Researcher: The target is the mouse T-cell surface glycoprotein CD8 alpha chain, a co-receptor on T cells that recognizes class I MHC. The binder is a minibinder of 66 residues. These are the two starting sequences.

Target: KPQAPELRIFPKKMDAELGQKVDLVCEVLGSVSQGCSWLFQNSSSKLPQPTFVVYMASSHNKITWDEKLNSSKLFSAMRDTNNKYVLTLNKFSKENEGYYFCSVISNSVMYFSSVVPVLQKVNSSADLVPR

Starting binder: MALLLTEEVLLALLRQMLKAIAKNNREKRKDDDEDDDDDDDEYLNEDDMRELERRMEKNVREKFRQ

In silico complex, binder last:
Amino acid sequence: KPQAPELRIFPKKMDAELGQKVDLVCEVLGSVSQGCSWLFQNSSSKLPQPTFVVYMASSHNKITWDEKLNSSKLFSAMRDTNNKYVLTLNKFSKENEGYYFCSVISNSVMYFSSVVPVLQKVNSSADLVPR
Amino acid sequence: MALLLTEEVLLALLRQMLKAIAKNNREKRKDDDEDDDDDDDEYLNEDDMRELERRMEKNVREKFRQ
């Protein structure tokens, strides 16, 4: 019998251009105690310190953002259906470049999705020269 | 691809998530166009949220003790 929720995250990776709108979808299958949280690891950080971005409940449309994301201009969020939670990077930039994943709580345990790299697209000739 | 999450990072994420959930529950109750009503079938109250936090922190720590 199903004991743990399953989290499916899409796309599996994204190579984005500066200014591009990027949609990430977390699909939650199974029973959860609360809604869904999005988490983010900035690719510029030297330490693996993912941080909380936004929480969306499963039963209503109130959205709670991390306080450091005061204006929420970097991100938008919505629940598309009862189990699909969408995080939108309004305009891709170095500030929101990195690794994204979602998390839910079931039976006092945190469950995580796989990680989606959302990284700046590499131009073939200009961006391949290391220093 | 695994993101390396230490016990310290997981506990920090847990606390941030639970704080947001608690805030979300309080704000939902105030925005329902009804008076603040603590009838049955409420979201977790403050005591329940503290107990959930304790239990989840225990689970995280046990996971790392092997």

Researcher: What does the site look like, and how does the starting binder sit on it?

Modeller: All structures and binding outcomes here are output from a structure prediction model; none is a measurement. The site is mostly beta strand, with a greasy centre: the target's Leu39, Phe52, Tyr55, Phe101, Ile105, Met110 and Phe112, plus Pro50 in a loop. Around it lie polar groups, including the target's Lys62, Thr64, Glu67 and Ser108. The binder's first helix covers most of this. Its Leu13 lies against Leu39, Pro50 and Thr51, and its Met17 reaches Ser37, Ser103, Ile105 and Met110. Farther along, binder Asn24 hydrogen-bonds with His60, Thr64 and the backbone of Lys62, while Asp31 forms a salt bridge with Lys62. The second helix adds Met56 and Asn59 near Ser108. This design is the first reference.

Researcher: Take the mutant with N24G, D31Y and M56Q. Two mutations are in helix 1 and one is in helix 2. What happens?

Modeller: It is strongly disfavored by the calculation, so the reference stays. The model no longer settles on a reliable placement, so there are no new contacts to interpret. In the reference, Asn24 and Asp31 hold the target's Lys62 region through hydrogen bonds and a salt bridge, and Met56 touches Ile105, Ser108, Val109 and Met110. Losing several of these polar links together probably hurts, but the three effects can't be separated.

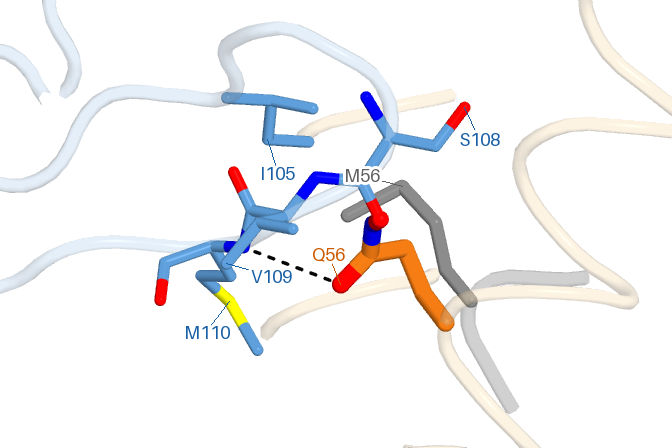
Close-up of M56Q with the target's Ile105, Ser108, Val109 and Met110; the old side chain is gray, the new one orange and the target's residues blue. Dashes in these pictures mark polar contacts in a single prediction; the text follows the consensus of the predictions, so the two can differ.

Researcher: Next, I21M in helix 1 is combined with E42L and Y43V in the loop between the helices. Does that change anything?

Modeller: Predicted affinity is about level, and the reference is kept. Met21 keeps Ile21's contacts with the target's Gln34 and Tyr55. Positions 42 and 43 have no steady contact beforehand; afterwards, Leu42 hydrogen-bonds to Gln34 through its own backbone, and Val43 only grazes that residue. Binder Leu18 also gains Ile105. At position 21, one flexible greasy side chain seems to stand in for another.

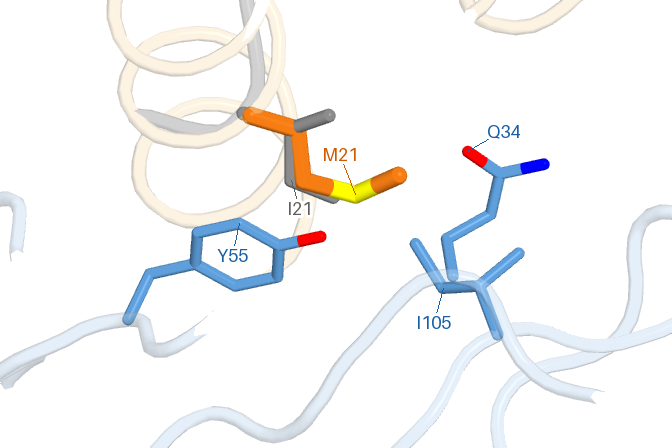
Close-up of I21M with the target's Gln34, Tyr55 and Ile105.

Researcher: What about L5M near the N-terminus, K23R in helix 1 and R55K in helix 2?

Modeller: No clear change is predicted, so this mutant is not carried forward. Met5 keeps Pro50 and Phe112 and adds Phe101. Arg23 still touches Thr64, and now also bonds to the backbone of Trp65 and forms a salt bridge with Glu67. Lys55 stays beside Ser108, but binder Asn59 loses its hydrogen bond to that residue's backbone. The gains and the loss may offset each other.

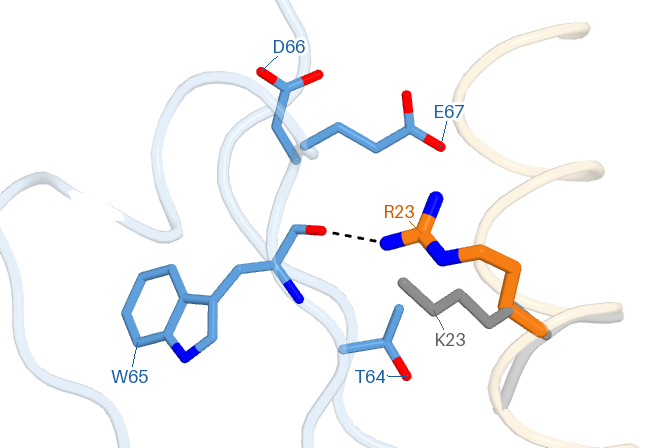
Close-up of K23R with the target's Thr64, Trp65, Asp66 and Glu67.

Researcher: Now M17L and N24H in helix 1, together with N59H in helix 2.

Modeller: The calculation again puts the mutant level with the reference, which stays in place. Leu17 keeps Met110 but gives up Ser37, Ser103 and Ile105. His24 retains a hydrogen bond to Thr64 and touches Tyr55, Ala57 and Lys62, though the bonds to His60 and the Lys62 backbone go. His59 swaps its backbone hydrogen bond for contact with Ser108 and Val109. Elsewhere, binder Glu27 gains a salt bridge with Lys62. Histidine is still polar, which may be why position 24 keeps part of its role.

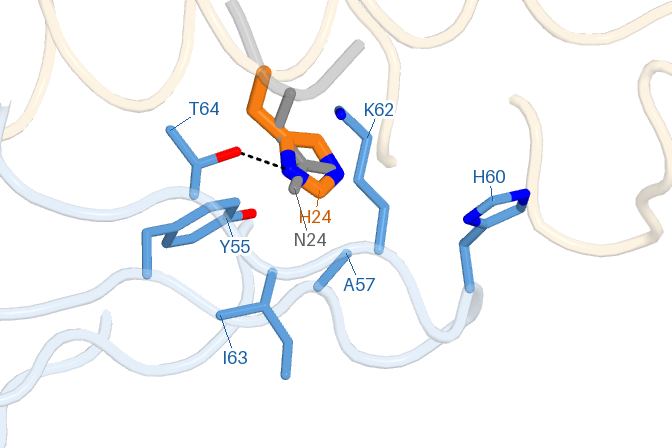
Close-up of N24H with the target's Tyr55, Ala57, His60, Lys62, Ile63 and Thr64.

Researcher: L13E is a single mutation in the middle of helix 1, where Leu13 faces the target's Leu39, Pro50 and Thr51. How does it fare?

Modeller: Predicted affinity falls sharply, and the reference is unchanged. No dependable placement of the binder remains. Since this is the only mutation, the drop belongs to it. The likely reason is charge: glutamate is poorly suited to a spot lined by leucine and proline.

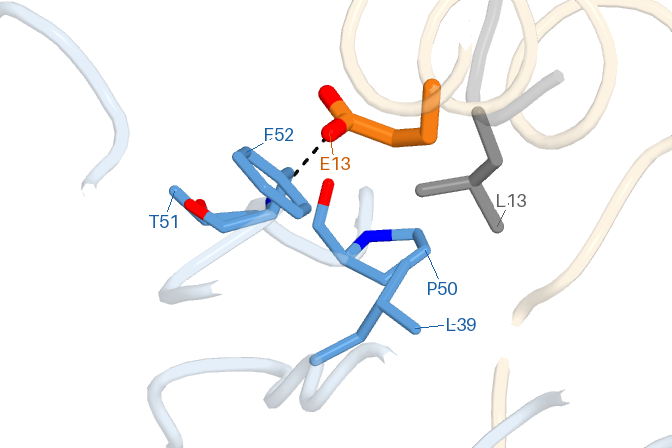
Close-up of L13E with the target's Leu39, Pro50, Thr51 and Phe52.

Researcher: And M1P, at the very first residue?

Modeller: It makes no real difference to predicted affinity, and the reference carries on. Met1 only grazes the target's Val115, and Pro1 has no steady contact. Binder Met17 also loses Met110. An end residue with so little contact probably has little to lose.

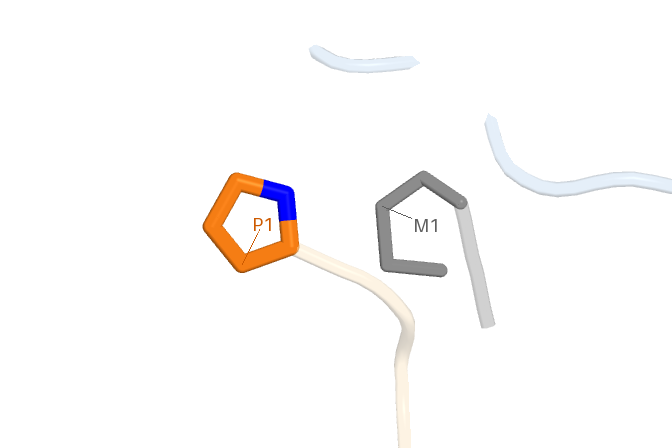
Close-up of M1P, with the old binder laid onto the new pose and no target residue close enough to be drawn.

Researcher: Position 24 comes up again, this time alone: N24F puts a large aromatic ring where Asn24 sits.

Modeller: This one is disfavored by the calculation, so Asn24 stays. Phe24 lies against Ala57, His60 and Lys62, but the contact with Tyr55 and all the hydrogen bonds to His60, Thr64 and the Lys62 backbone are gone. Phenylalanine's side chain can't form such bonds, which plausibly outweighs its added bulk. Nearby, binder Asp31 no longer rests against Lys62.

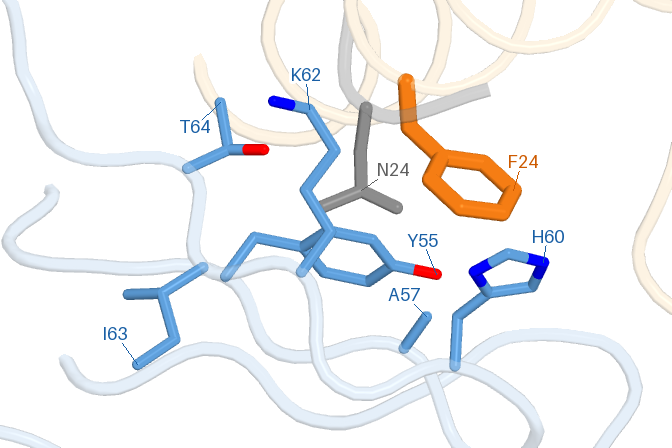
Close-up of N24F with the target's Tyr55, Ala57, His60, Lys62, Ile63 and Thr64.

Researcher: The following mutant spans the interface: L3V in the N-terminal segment, K28Y in helix 1 and M56V in helix 2.

Modeller: It is favored by the calculation, and all three mutations enter the new reference. Val3 keeps Gln41, Phe101 and Val115 and adds Pro50 and Tyr99. Tyr28 lies against His60, as Lys28 did. Val56 keeps Ser108 and Met110 but drops Ile105 and Val109. Binder Leu5 gains Phe101 and Leu18 gains Ile105, while Leu10 loses Met110. The fuller greasy contact around Phe101 may help, but no single mutation can take the credit.

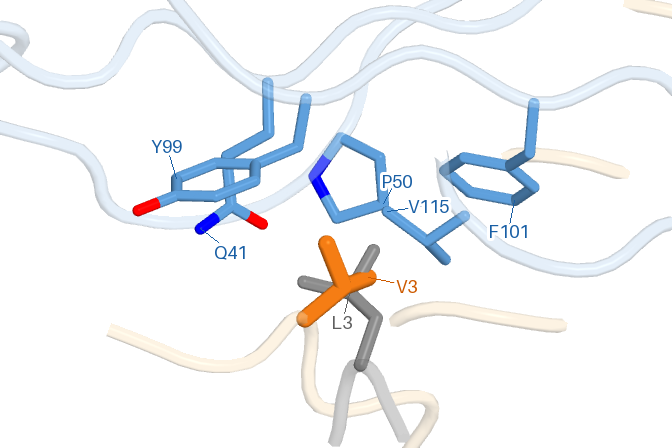
Close-up of L3V with the target's Gln41, Pro50, Tyr99, Phe101 and Val115.

Researcher: With that as the reference, Glu42 in the loop now hydrogen-bonds with the target's Ser58. What does E42D do?

Modeller: Predicted affinity holds steady, and Glu42 is retained. Asp42 loses the bond to Ser58 and merely brushes Ser33 and Ser59. Aspartate has the same charge on a shorter side chain, so reach may explain the lost contact. In this reference, that bond doesn't appear to be decisive.

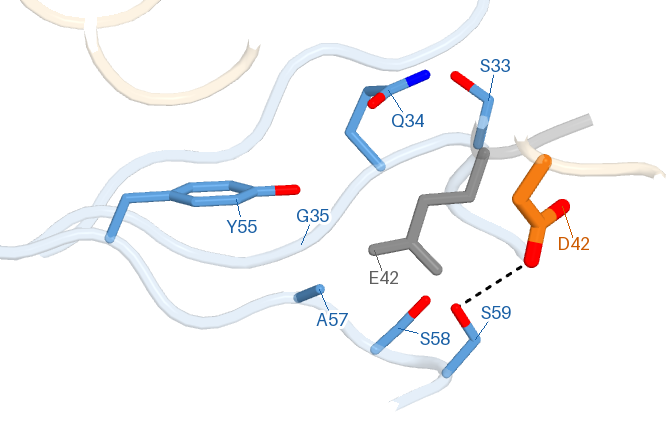
Close-up of E42D with the target's Ser33, Gln34, Gly35, Tyr55, Ala57, Ser58 and Ser59.

Researcher: D38G is in the same loop, in its acidic stretch. Does removing that charge matter?

Modeller: Hardly at all, by the calculation; the reference stays. Neither Asp38 nor Gly38 has a steady target contact. Binder Asn24 gains contact with Lys62, without a visible benefit. A residue away from the target would be expected to have little direct effect.

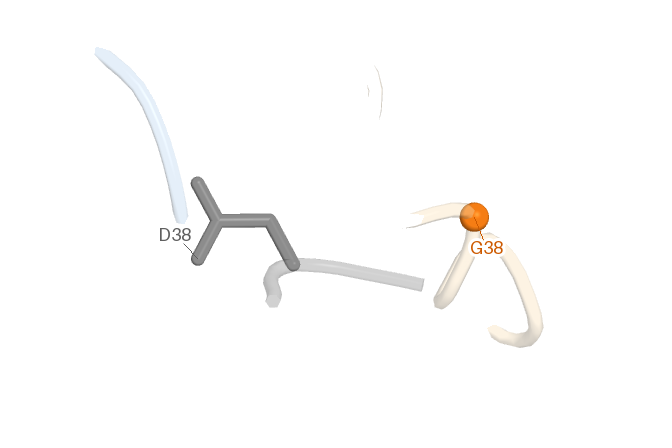
Close-up of D38G, with the old binder laid onto the new pose and no target residue close enough to be drawn.

Researcher: V9L enlarges a greasy side chain early in helix 1. Val9 sits on the target's Gln49 and Pro50.

Modeller: Predicted affinity falls, so Val9 remains. Leu9 still meets Gln49 but loses Pro50. Binder Leu5 picks up Pro50 and Asn24 picks up Lys62, yet neither makes up for the change. The larger side chain may simply fit less well here.

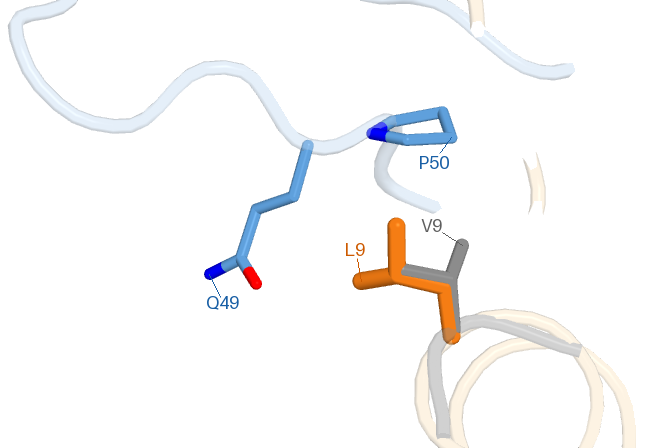
Close-up of V9L with the target's Gln49 and Pro50.

Researcher: I21M returns, now by itself on the current reference.

Modeller: The outcome is neutral, and Ile21 stays. Met21 keeps the target's Tyr55 and adds Gln34. Both side chains are greasy and similar in size, which fits the small effect.

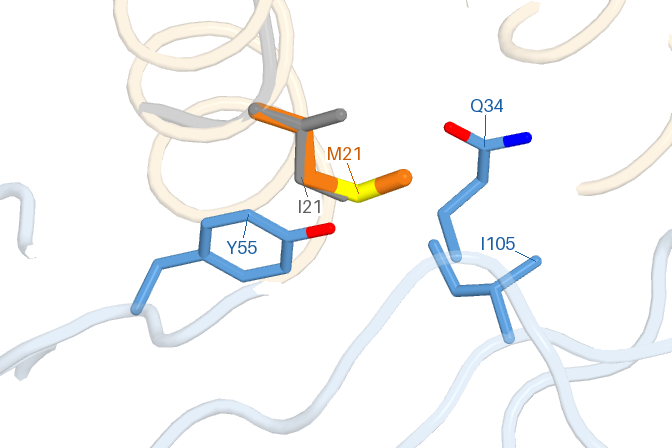
Close-up of I21M with the target's Gln34, Tyr55 and Ile105.

Researcher: Consider L10D and M17Q, both on helix 1, with N59Q on helix 2.

Modeller: The mutant is strongly disfavored by the calculation and is dropped. Asp10 is left with only a faint touch on Phe112, which Leu10 covers in the reference. Gln17 hydrogen-bonds to Ser103 and keeps Ser37, Leu39 and Met110, but loses Ile105. Gln59 trades its bond to the Ser108 backbone for contact with Val109. A charge facing Phe112 is a plausible problem, though the three mutations can't be told apart.

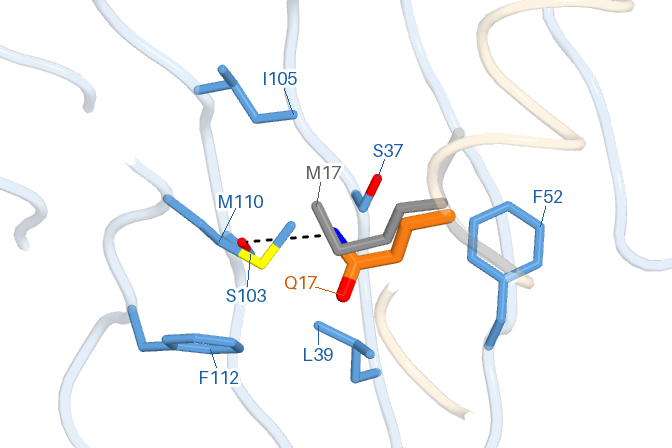
Close-up of M17Q with the target's Ser37, Leu39, Phe52, Ser103, Ile105, Met110 and Phe112.

Researcher: Y28F removes a hydroxyl, Y43L replaces a loop aromatic and L52Y adds one on helix 2. What is the combined result?

Modeller: Predicted affinity falls, and the reference is kept. Phe28 still lies against His60, and Tyr52 still meets Ile105 and Ser108, as Leu52 did. Leu43 loses Tyr43's contact with His60. These contacts don't settle the cause, and the fall can't be assigned to any one mutation.

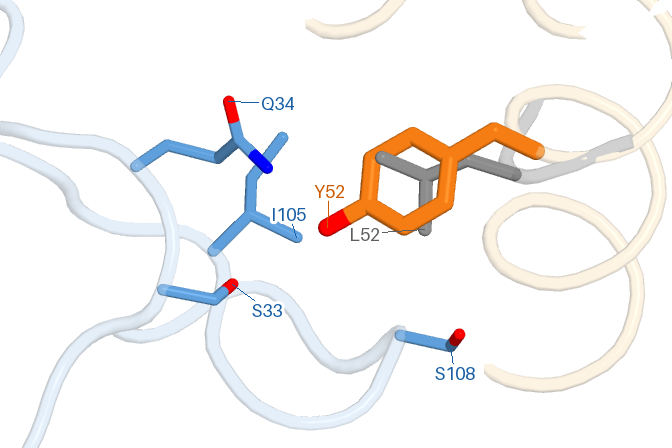
Close-up of L52Y with the target's Ser33, Gln34, Ile105 and Ser108.

Researcher: Y43V also shrinks that loop residue, but this time nothing else changes.

Modeller: It is favored by the calculation and joins the reference. Val43 itself does little, just skimming Ser59 and His60. Meanwhile, binder Glu42 gains a hydrogen bond to the Gly35 backbone and contact with Ser58, and Asn24 gains Lys62; Leu18 loses Ile105. The smaller side chain may give Glu42 room to engage. That fits the earlier neutral mutant, where Y43V came with E42L and the glutamate was absent.

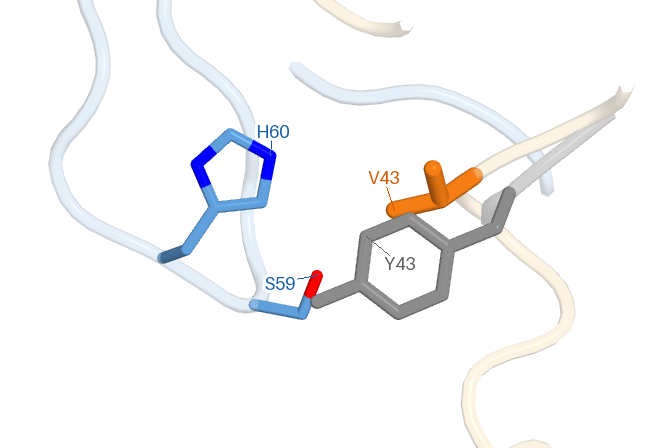
Close-up of Y43V with the target's Ser59 and His60.

Researcher: A12R puts a long, charged side chain on helix 1, where Ala12 has no steady contact.

Modeller: Predicted affinity barely moves, so Ala12 stays. Arg12 does form a hydrogen bond with the target's Gln49. A single added polar contact may be too little to matter.

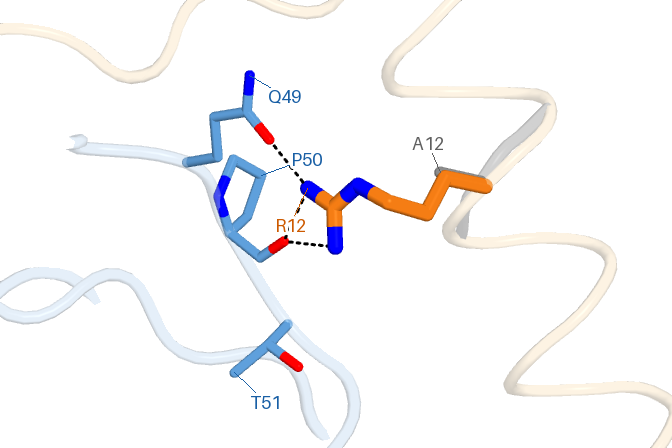
Close-up of A12R with the target's Gln49, Pro50 and Thr51.

Researcher: Then there is L44Q in the loop, with R55H and N59A in helix 2.

Modeller: This mutant is disfavored by the calculation, leaving the reference as it was. Gln44 loses a faint touch on Gln34, His55 only skims Ser108, and Ala59 has no steady contact where Asn59 bonded to the Ser108 backbone. Binder Glu42 also loses its bonds to Tyr55 and the Gly35 backbone. Alanine can't replace asparagine's side-chain hydrogen bond, a possible contributor among three.

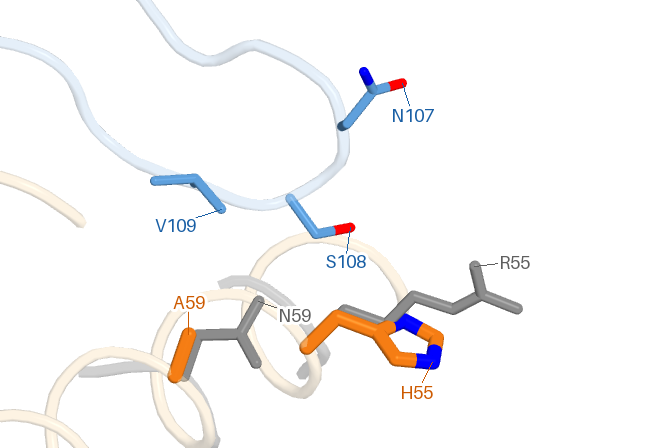
Close-up of R55H and N59A with the target's Asn107, Ser108 and Val109.

Researcher: Which design comes out on top overall?

Modeller: It is the reference carrying L3V, K28Y, M56V and Y43V, which is predicted to bind better than the starting design. Its modelled interface is confident, but whether it binds in reality is unknown.

Final binder: MAVLLTEEVLLALLRQMLKAIAKNNREYRKDDDEDDDDDDDEVLNEDDMRELERRVEKNVREKFRQ

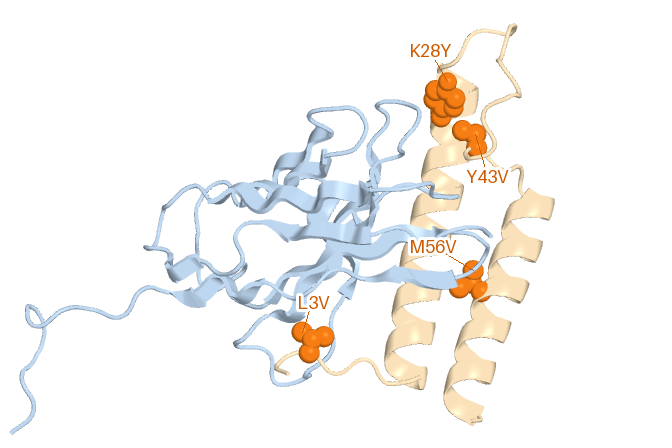
The whole final complex, with the target pale blue, the binder pale orange and the side chains that differ from the start shown as orange spheres.

Researcher: So what does this target want from a binder?

Modeller: The predictions favor a greasy face on helix 1, set against the target's hydrophobic centre. Position 13 is the clearest case: leucine suits Leu39 and Pro50, and glutamate there is strongly disfavored. Position 9 prefers valine to the larger leucine. Leu10 and Met17 belong to the same face; aspartate at 10 and glutamine at 17 appear only in a strongly disfavored combination, while leucine at 17 is tolerated within a neutral one.

Farther along, position 24 wants a polar side chain that can hydrogen-bond around His60, Lys62 and Thr64. Asparagine serves best so far, histidine is tolerated in a mixed mutant, and phenylalanine alone is disfavored. Asp31 complements the positive charge of Lys62, though its own weight is untested.

In the loop, a small valine at 43 is favored when Glu42 is present. Glu42 then bonds around Gly35, Tyr55 and Ser58, although its shortening to aspartate was neutral before Y43V. Val3, Tyr28 and Val56 are favored as a set, with their separate shares unknown. Asn59 offers a bond to the Ser108 backbone, but its importance is unresolved, because mutants lacking it range from neutral to strongly disfavored.

Positions 1, 12, 21 and 38 look forgiving of the single mutations tried. The main things to avoid are charge against the greasy centre, extra bulk at position 9, and trading the hydrogen bonds of position 24 for a purely greasy ring.